Scientist: The target is a HIT family protein from Actinomycetota, possibly just one domain, and the binder is a nanobody.

Target sequence: MADVPVPAGCYSCSISARLGALPVRDATWVEGGWYLAHNFEGGLPGWFVLVPQRHVLALDELTEAEGEAMGRLLVRVTAALRAVVGCTKTYTLLLAEKPGFAHLHVHVVPRMPDLPPDRVGPRIFGYADDEPVAERERDRISGLVRDHLASH

Starting nanobody: QVQLQESGGGLVQAGGSLRLSCTVSGRIDDTDTMGWFRQAAGKGREFVAAMKWSGRIIYHTDSVKGRFTISKDSAKNTMYLQMNSLKPEDTAVYYCAHYPGSSLFGLGDGDVNWGQGTQVTVSS

Modelled complex:
């Protein structure tokens, strides 16, 4: 694992370097070595990613402290999503295998009560083909999620 | 597997414009993503803009919004980055990238293909 080549152009590292200067949609929350951001791709509002600031490629490369923080954050983030967008459940997925985007990121995806059957489960990634959620809407949702996290 | 060739970099005064080109050899599906990255000296590589080959723009980083425009010419199999109102902070090597498959983050196979980069230098 320490010998795995870091691909040129790690998107997540570029975000980690700029967290203090980013809009709320790209830096919704920072805690315990992690940041939370709204997915910029696709048409499902409230789809977030939870990302370690350190360049980590796989779950087993996390420190114990990073893993503990991830667990606490996932509980709080999923509760915030439920409150903000009204999902009945969340999907949590970790793939992180594409070059440039292989830096570990955990998808936290709102399972809305009325999803079309062809968008349920792993098919949720079909939303990447839809028009992206407008930046203003991503900012609105991200602001509400941030506010929930700050008060709970 | 596709190959990418950037062109159009150079030296320009602040406030000026440049258009970068990325010519792609090989097949590109409409659901594939094409993107521009940049890397300033001593810094990490920054994602600048992306579009689906269908023509849908999916991302511009905030620092370039309103100034840079990603586009394509399907007949020439070429992606462009039009850079206006250039600032010294835009000085970087600019790379194009091709992502086979429907999502930057999700399920799908294929290696990302990178160009060699083109230097953009913006003098004050």
């Amino acid at each position: 694992m320490a010998d795995v080549p870091v691909p040129a152009g790690c998107y997540s590292c570029s975000i980690s370097a700029r967290l203090g200067a980013l809009p709320v949609r790209d830096a919704t929350w920072v805690e315990g070595g992690w940041y939370l951001a709204h997915n910029f791709e696709g048409g499902l509002p409230g789809w977030f990613v939870l990302v370690p600031q350190r360049h980590v490629l796989a779950l087993d490369e996390l420190t114990e402290a990073e893993g503990e923080a991830m667990g606490r954050l996932l509980v709080r983030v999923t509760a915030a999503l439920r409150a903000v967008v009204g999902c009945t459940k969340t999907y949590t997925l970790l793939l992180a295998e594409k070059p440039g985007f292989a830096h570990l990121h955990v998808h936290v995806v709102p399972r809305m009560p009325d999803l079309p059957p062809d968008r349920v489960g792993p098919r949720i990634f079909g939303y990447a083909d839809d028009e992206p959620v407008a930046e203003r809407e991503r900012d609105r949702i991200s602001g509400l999620v941030r506010d929930h996290l700050a008060s709970h | 597997q596709v190959q990418l060739q950037e062109s159009g970099g150079g030296l320009v005064q602040a406030g000026g414009s440049l258009r970068l080109s990325c010519t792609v050899s090989g097949r590109i599906d409409d659901t594939d993503t094409m993107g521009w990255f940049r890397q300033a000296a001593g810094k990490g590589r920054e994602f600048v803009a992306a579009m689906k080959w269908s023509g849908r723009i999916i991302y511009h980083t905030d620092s370039v919004k309103g100034r840079f425009t990603i586009s394509k010419d399907s007949a020439k199999n070429t992606m462009y980055l039009q850079m206006n109102s250039l600032k010294p902070e835009d000085t970087a090597v600019y790379y194009c990238a091709h992502y086979p498959g429907s999502s930057l983050f999700g399920l799908g196979d294929g290696d990302v293909n990178w160009g060699q980069g083109t230097q953009v230098t913006v003098s004050s």

Where do they meet?

Colleague: Numbering sequentially along each chain, rather than by an antibody scheme, the site includes the target's aromatic Tyr11, Phe40 and Phe101, its loop around Lys98, and an acidic stretch from Asp129 to Glu135. The structures and binding outcomes are all computed, with nothing measured.

Scientist: Taking each variant against the best design so far, the template, could Leu104→His in CDR3 give a tighter predicted hold?

Colleague: No, a far looser one. Leu104 packs against target Phe40, Glu41 and Phe101, and its backbone hydrogen-bonds to Glu41. Histidine yields no reliable pose, perhaps because a polar ring suits that greasy spot poorly.

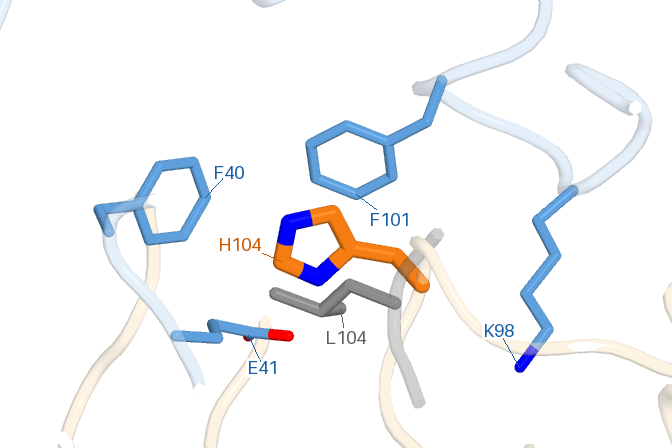
Leu104→His beside target Phe40, Glu41 and Phe101, with the old side chain gray, the new one orange and target residues blue. The close-ups each come from a single predicted structure, whose polar contacts are dashed; the discussion ignores those that don't recur across predictions.

Scientist: What is the expected effect of Leu107→Gln?

Colleague: It is expected to diminish binding greatly. Leu107 rests against target Leu95, and with glutamine the complex cannot be placed confidently. This template may depend on that hydrophobic contact.

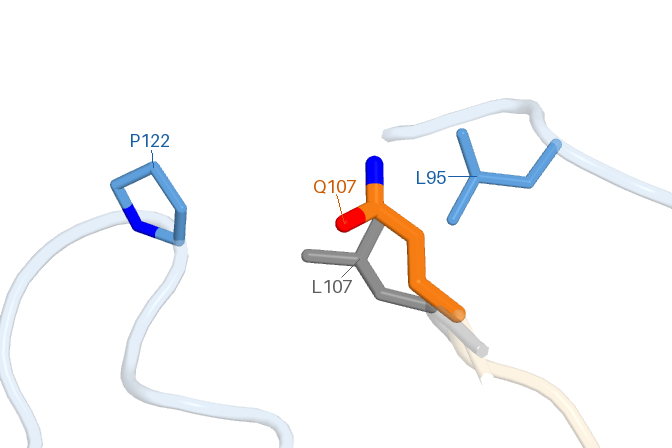
Leu107→Gln near target Leu95 and Pro122.

Scientist: Does Leu104→Ile/Phe105→Asp make the association less stable?

Colleague: Yes, much less stable in the prediction, with no dependable pose. Phe105 lies against target Phe40, Glu41, Phe101, His105 and His107. Aspartate would put a negative charge near Glu41, though isoleucine's different branching could also matter.

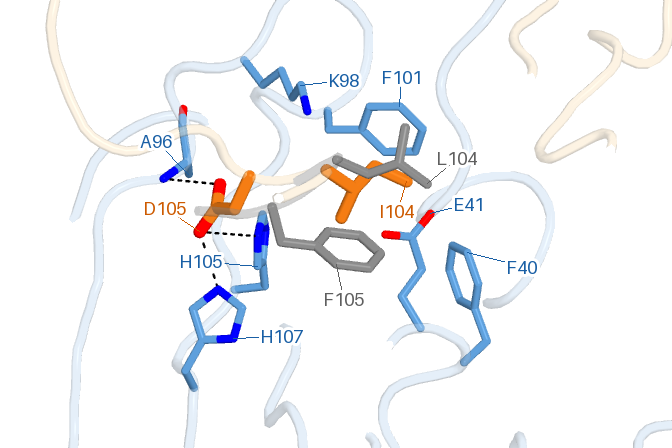
Leu104→Ile/Phe105→Asp among target Phe40, Glu41, Phe101, His105 and His107.

Scientist: Assess whether Ile58→Thr/Pro100→Thr/Phe105→Ser damages binding.

Colleague: It does; predicted binding suffers badly, and the pose is uncertain. Ile58 covers target Pro132, while Pro100 only grazes target Lys98. Losing nonpolar surface at 58 and 105 is a plausible cause, but the three effects cannot be separated.

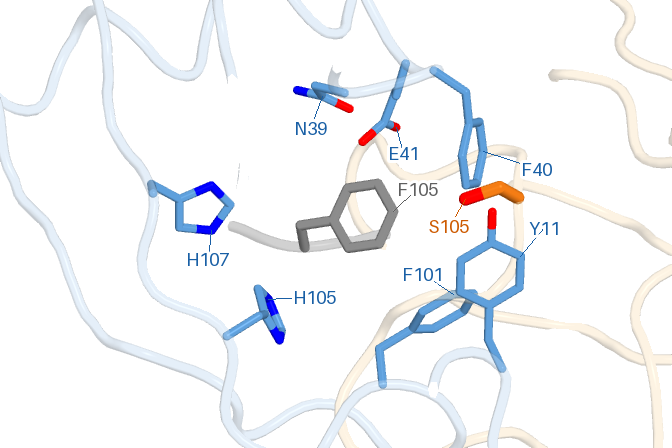
Phe105→Ser laid onto the template's pose, near target Phe40, Phe101 and His105.

Scientist: Which way does Arg56→Ile/Val112→Thr shift affinity?

Colleague: Upward; predicted affinity rises, and this becomes the template. Like the arginine, Ile56 in CDR2 packs along target Asp130, Glu131 and Pro132, and Thr112 keeps valine's contact with target Pro99. Elsewhere, binder Arg45 gains a hydrogen bond to the backbone of target Pro7, and binder Tyr99 reaches target Lys98. Neither replacement can take sole credit.

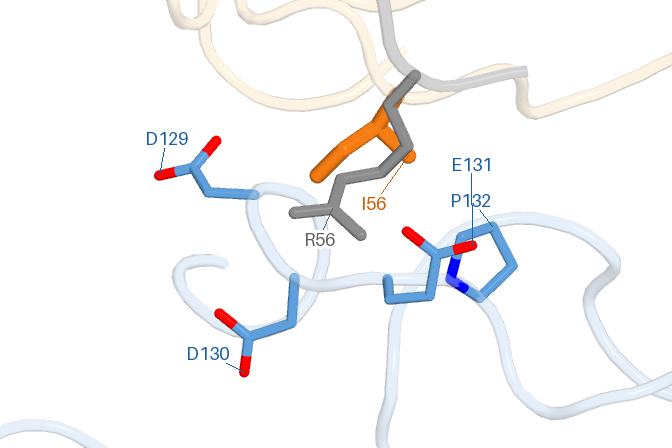
Arg56→Ile beside target Asp130, Glu131 and Pro132.

Scientist: Could Tyr99→His tighten the hold?

Colleague: No, the modelled hold is far looser, with no convincing pose. Tyr99 packs against target Lys98, Pro99 and Phe101 and hydrogen-bonds to the Pro99 backbone. Histidine may be too short to do both jobs.

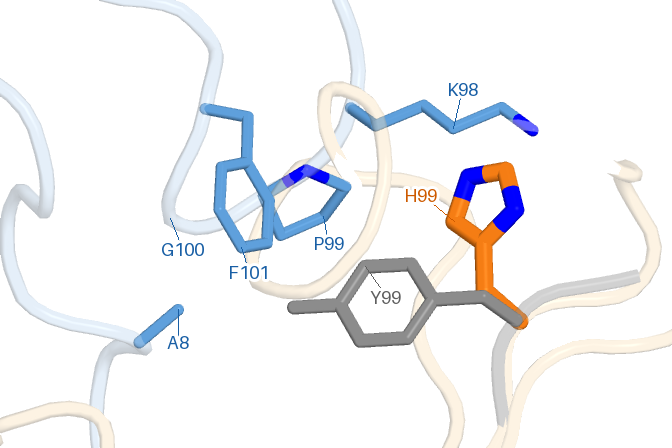
Tyr99→His laid onto the template's pose, near target Lys98, Pro99 and Phe101.

Scientist: What should we expect from Tyr59→Glu?

Colleague: It is expected to diminish binding sharply. Tyr59 in CDR2 contacts target Tyr11 and Phe40. Glutamate keeps only Phe40 and sits near target Glu135, so lost aromatic packing and charge repulsion probably both contribute.

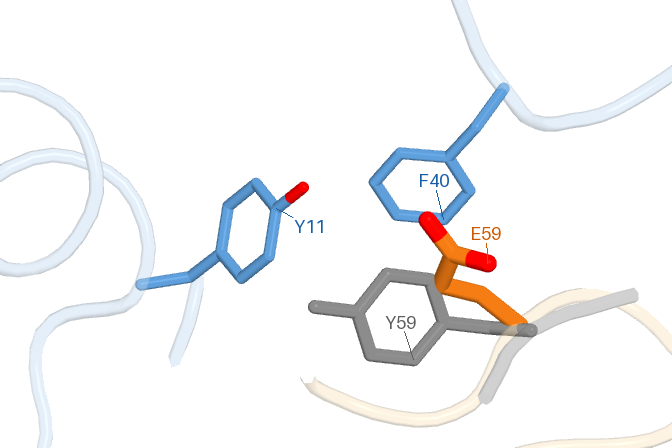
Tyr59→Glu beside target Tyr11 and Phe40.

Scientist: Does Gly108→Phe destabilize the association?

Colleague: Yes, it is predicted to be much less stable. Gly108 lies at the edge of the target's Glu97 and Lys98, and phenylalanine leaves no trustworthy pose. A rigid aromatic ring may fit badly against that loop.

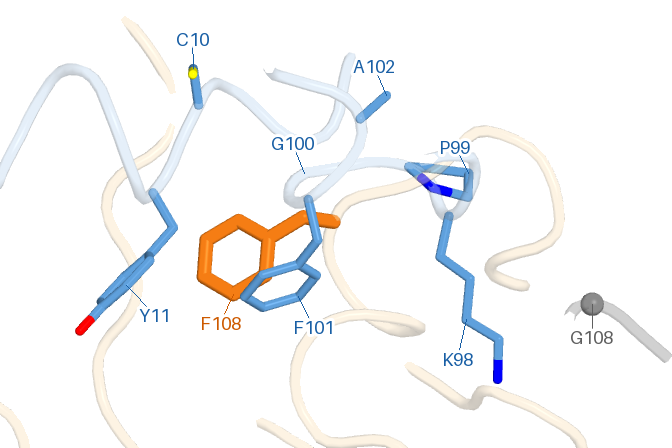
Gly108→Phe laid onto the template's pose, near target Lys98, Pro99 and Phe101.

Scientist: Does Ile57→Val damage binding?

Colleague: It doesn't; predicted binding improves, and Val57 joins the template. Both side chains merely brush target Pro132, so local contacts don't explain the gain. Farther away, the backbone of binder Leu107 picks up a hydrogen bond to target Lys98.

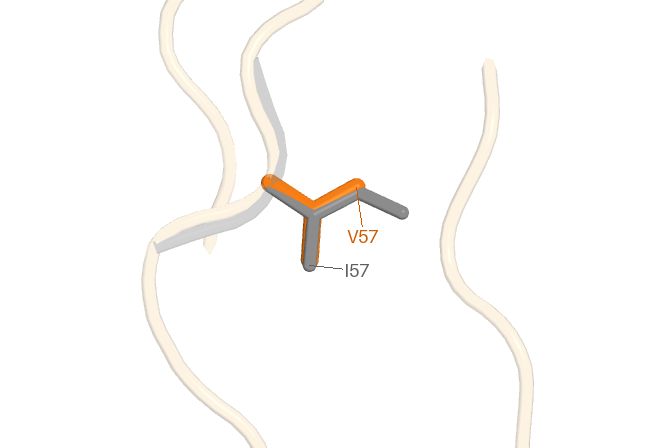
Ile57→Val, with no target residue close enough to be drawn.

Scientist: In which direction does Ser102→Gly/Phe105→Met/Gly108→Arg move affinity?

Colleague: Upward; predicted affinity rises, and all three are carried forward. Ser102 makes only glancing contacts, whereas the Gly102 backbone hydrogen-bonds to target Lys98. Met105 touches fewer residues than phenylalanine but keeps target Phe40 and His105, and its backbone bonds to His105 as well as His107. Arg108 retains the backbone bond to target Glu97 and adds packing on Glu97 and Pro99. The backbones of binder Gly101 and Gly106 also bond to Lys98 and Glu97, respectively, although Leu107 loses its bond. Together, the replacements may seat CDR3 better.

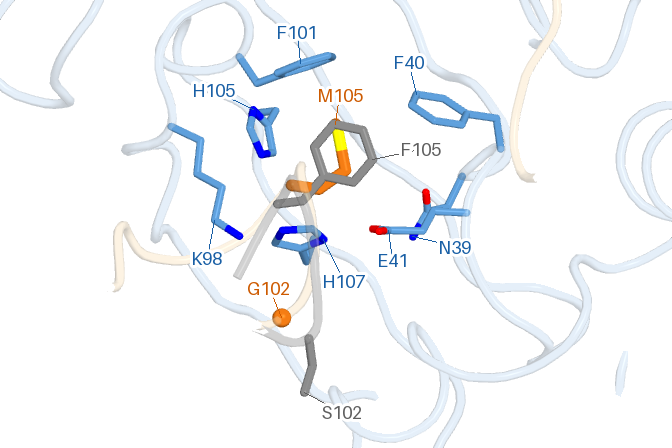
Ser102→Gly and Phe105→Met near target Phe40, Lys98, His105 and His107.

Scientist: Could Tyr59→Trp/Tyr99→Leu/Pro100→Asp give a tighter hold?

Colleague: No, the predicted hold is far looser, and no pose is credible. Both tyrosines pack against target aromatics, and the Pro100 backbone now bonds to target Lys98. Leucine cannot supply Tyr99's side-chain hydrogen bond and tryptophan may crowd its site, but any of the three could be responsible.

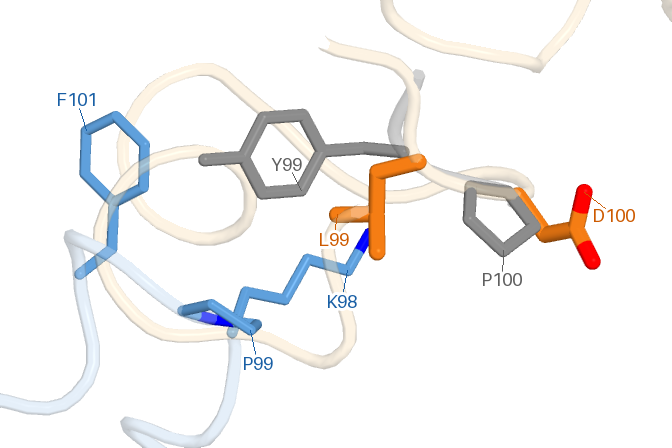
Tyr99→Leu and Pro100→Asp laid onto the template's pose, near target Lys98, Pro99 and Phe101.

Scientist: What is Gly101→Pro expected to do?

Colleague: Diminish binding greatly. The glycine's backbone bond to target Lys98 gives way to proline packing on target Asp129. The binder shifts, framework Phe47 leaves target Tyr11 and Phe40, and binder Lys52 trades its salt bridge with Asp129 for one with target Glu41. Proline's constrained backbone probably reshapes the loop.

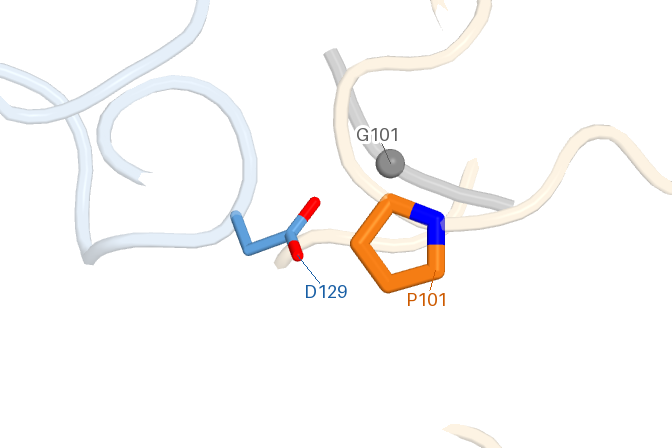
Gly101→Pro near target Asp129, with the old binder laid onto the new pose.

Scientist: Does Leu104→Tyr make the association less stable?

Colleague: Yes, far less stable as modelled. Leucine nestles against target Phe40 and Phe101, while tyrosine gives no settled pose. Its length and hydroxyl may be hard to accommodate there.

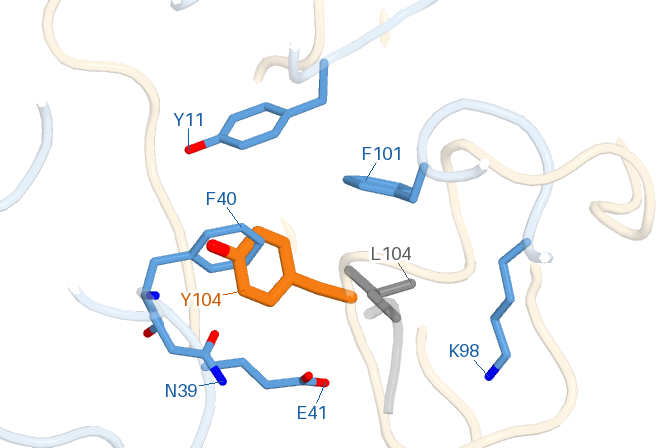
Leu104→Tyr laid onto the template's pose, near target Phe40, Glu41 and Phe101.

Scientist: Assess whether Leu104→Phe harms binding.

Colleague: It does; predicted binding suffers severely. Phenylalanine preserves the packing on target Phe40 and Phe101 and the backbone bond to Glu41, but binder residues 100 to 102 lose their bonds to target Lys98. That may not fully explain the drop. The position seems to need leucine's shape as well as its hydrophobicity.

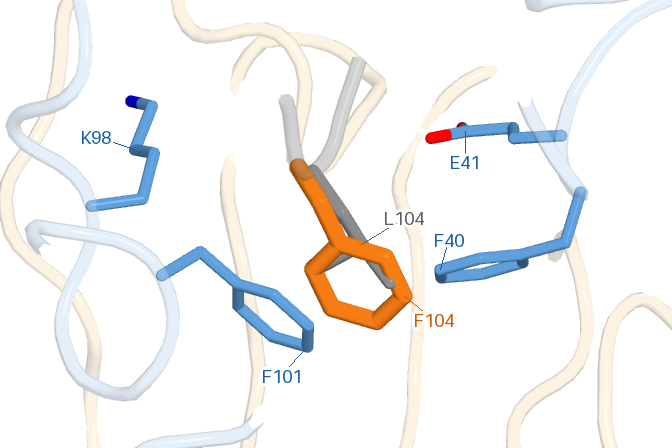
Leu104→Phe beside target Phe40, Glu41, Lys98 and Phe101.

Scientist: On the current template, which way does Tyr99→His shift affinity?

Colleague: Downward; predicted affinity drops steeply, again without a reliable pose. Tyrosine still packs along target Lys98, Pro99 and Phe101 and bonds to the Pro99 backbone, and the remodelled CDR3 apparently needs that as much as before.

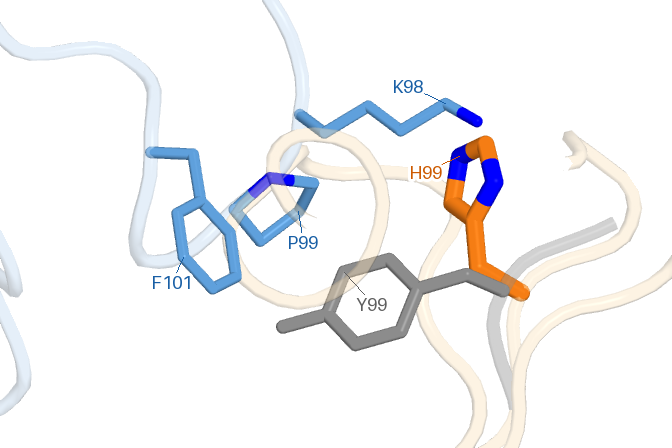
Tyr99→His laid onto the template's pose, beside target Lys98, Pro99 and Phe101.

Scientist: Could Gly102→Ser/Leu104→Asp/Gly106→Ala tighten the hold?

Colleague: No, the computed hold is much looser. Asp104 abandons target Phe40 and Phe101 to hydrogen-bond with target His105 and His107. Ser102 bonds to target Asp129 instead of Lys98, and Ala106 loses the backbone pairing with target Glu97. The binder moves, pulling its Phe47 off target Tyr11 and Phe40. The new polar contacts seem a poor exchange, though no single replacement can be blamed.

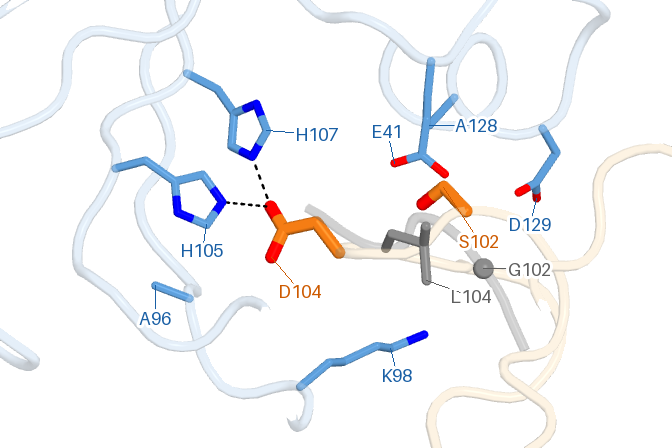
Gly102→Ser and Leu104→Asp near target His105, His107, Ala128 and Asp129.

Scientist: What is the expected effect of Ile56→Arg?

Colleague: It is expected to diminish binding. The restored arginine forms a salt bridge with target Glu131 and bonds to the backbone of target Asp129. Yet binder Met105 loses target Phe40, and binder Gly106 loses target Glu97. Isoleucine is favored here, perhaps because satisfying the arginine disturbs how CDR3 sits.

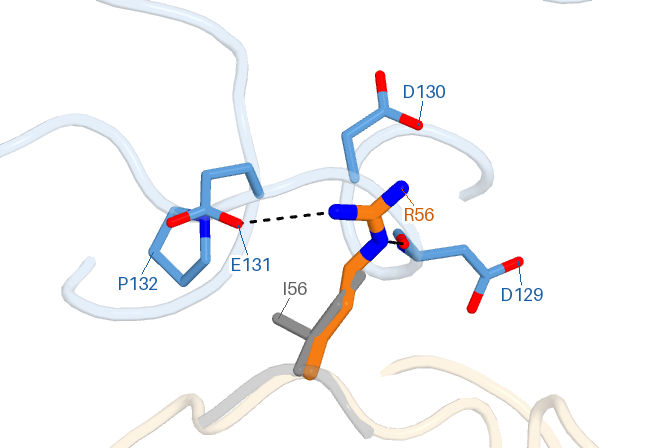
Ile56→Arg beside target Asp129, Asp130, Glu131 and Pro132.

Scientist: On this template, does Leu107→Gln make the association less stable?

Colleague: No, it is predicted to become more stable, and Gln107 is kept. Leucine now scarcely reaches target Leu95, so there is probably less to lose than in the starting design. The Gln107 backbone bonds to target Lys98, and binder Asp109 gains a salt bridge with that lysine, while binder residues 100 to 102 release it. The same replacement can fare oppositely once its surroundings change.

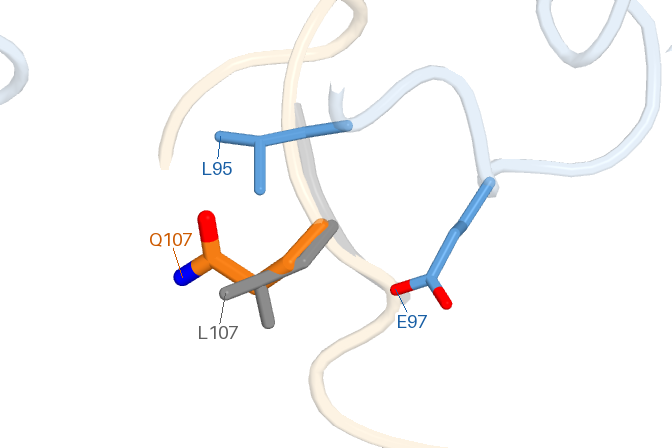
Leu107→Gln near target Leu95 and Glu97.

Scientist: Which design comes out best overall?

Colleague: That one, carrying Arg56→Ile/Ile57→Val/Ser102→Gly/Phe105→Met/Leu107→Gln/Gly108→Arg/Val112→Thr. It is predicted to bind far better than the start, with a confidently modelled interface.

Final nanobody: QVQLQESGGGLVQAGGSLRLSCTVSGRIDDTDTMGWFRQAAGKGREFVAAMKWSGIVIYHTDSVKGRFTISKDSAKNTMYLQMNSLKPEDTAVYYCAHYPGGSLMGQRDGDTNWGQGTQVTVSS

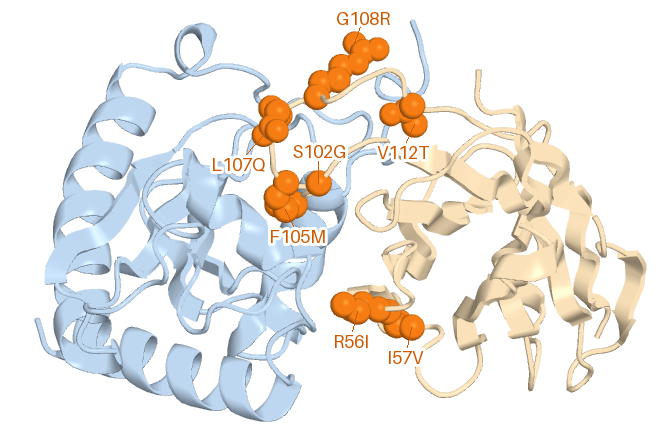
The whole final complex, with the target pale blue, the binder pale orange and side chains that differ from the start as orange spheres.

Scientist: So what does this target want from a binder?

Colleague: The predictions favor nonpolar cover for its Tyr11, Phe40 and Phe101, supplied by binder Phe47, Tyr59 and especially Leu104, with Met105 alongside. They favor tyrosine at binder position 99, for both packing and a hydrogen bond, and isoleucines at 56 and 58 beside target Pro132. CDR3 does best with glycines at 101, 102 and 106 and backbone bonds to target Glu97 and Lys98, although several of those residues change only in groups. Around this core, binder Lys52 and Asp109 pair with target Asp129 and Lys98.

They disfavor rings at binder position 104, histidine at 99, glutamate at 59, proline at 101 and phenylalanine at 108, and variants with small polar residues at 105 also fare badly. Glutamine at 107 is favored only in the later template, and an extra salt bridge from 56 is no reason to give up its isoleucine.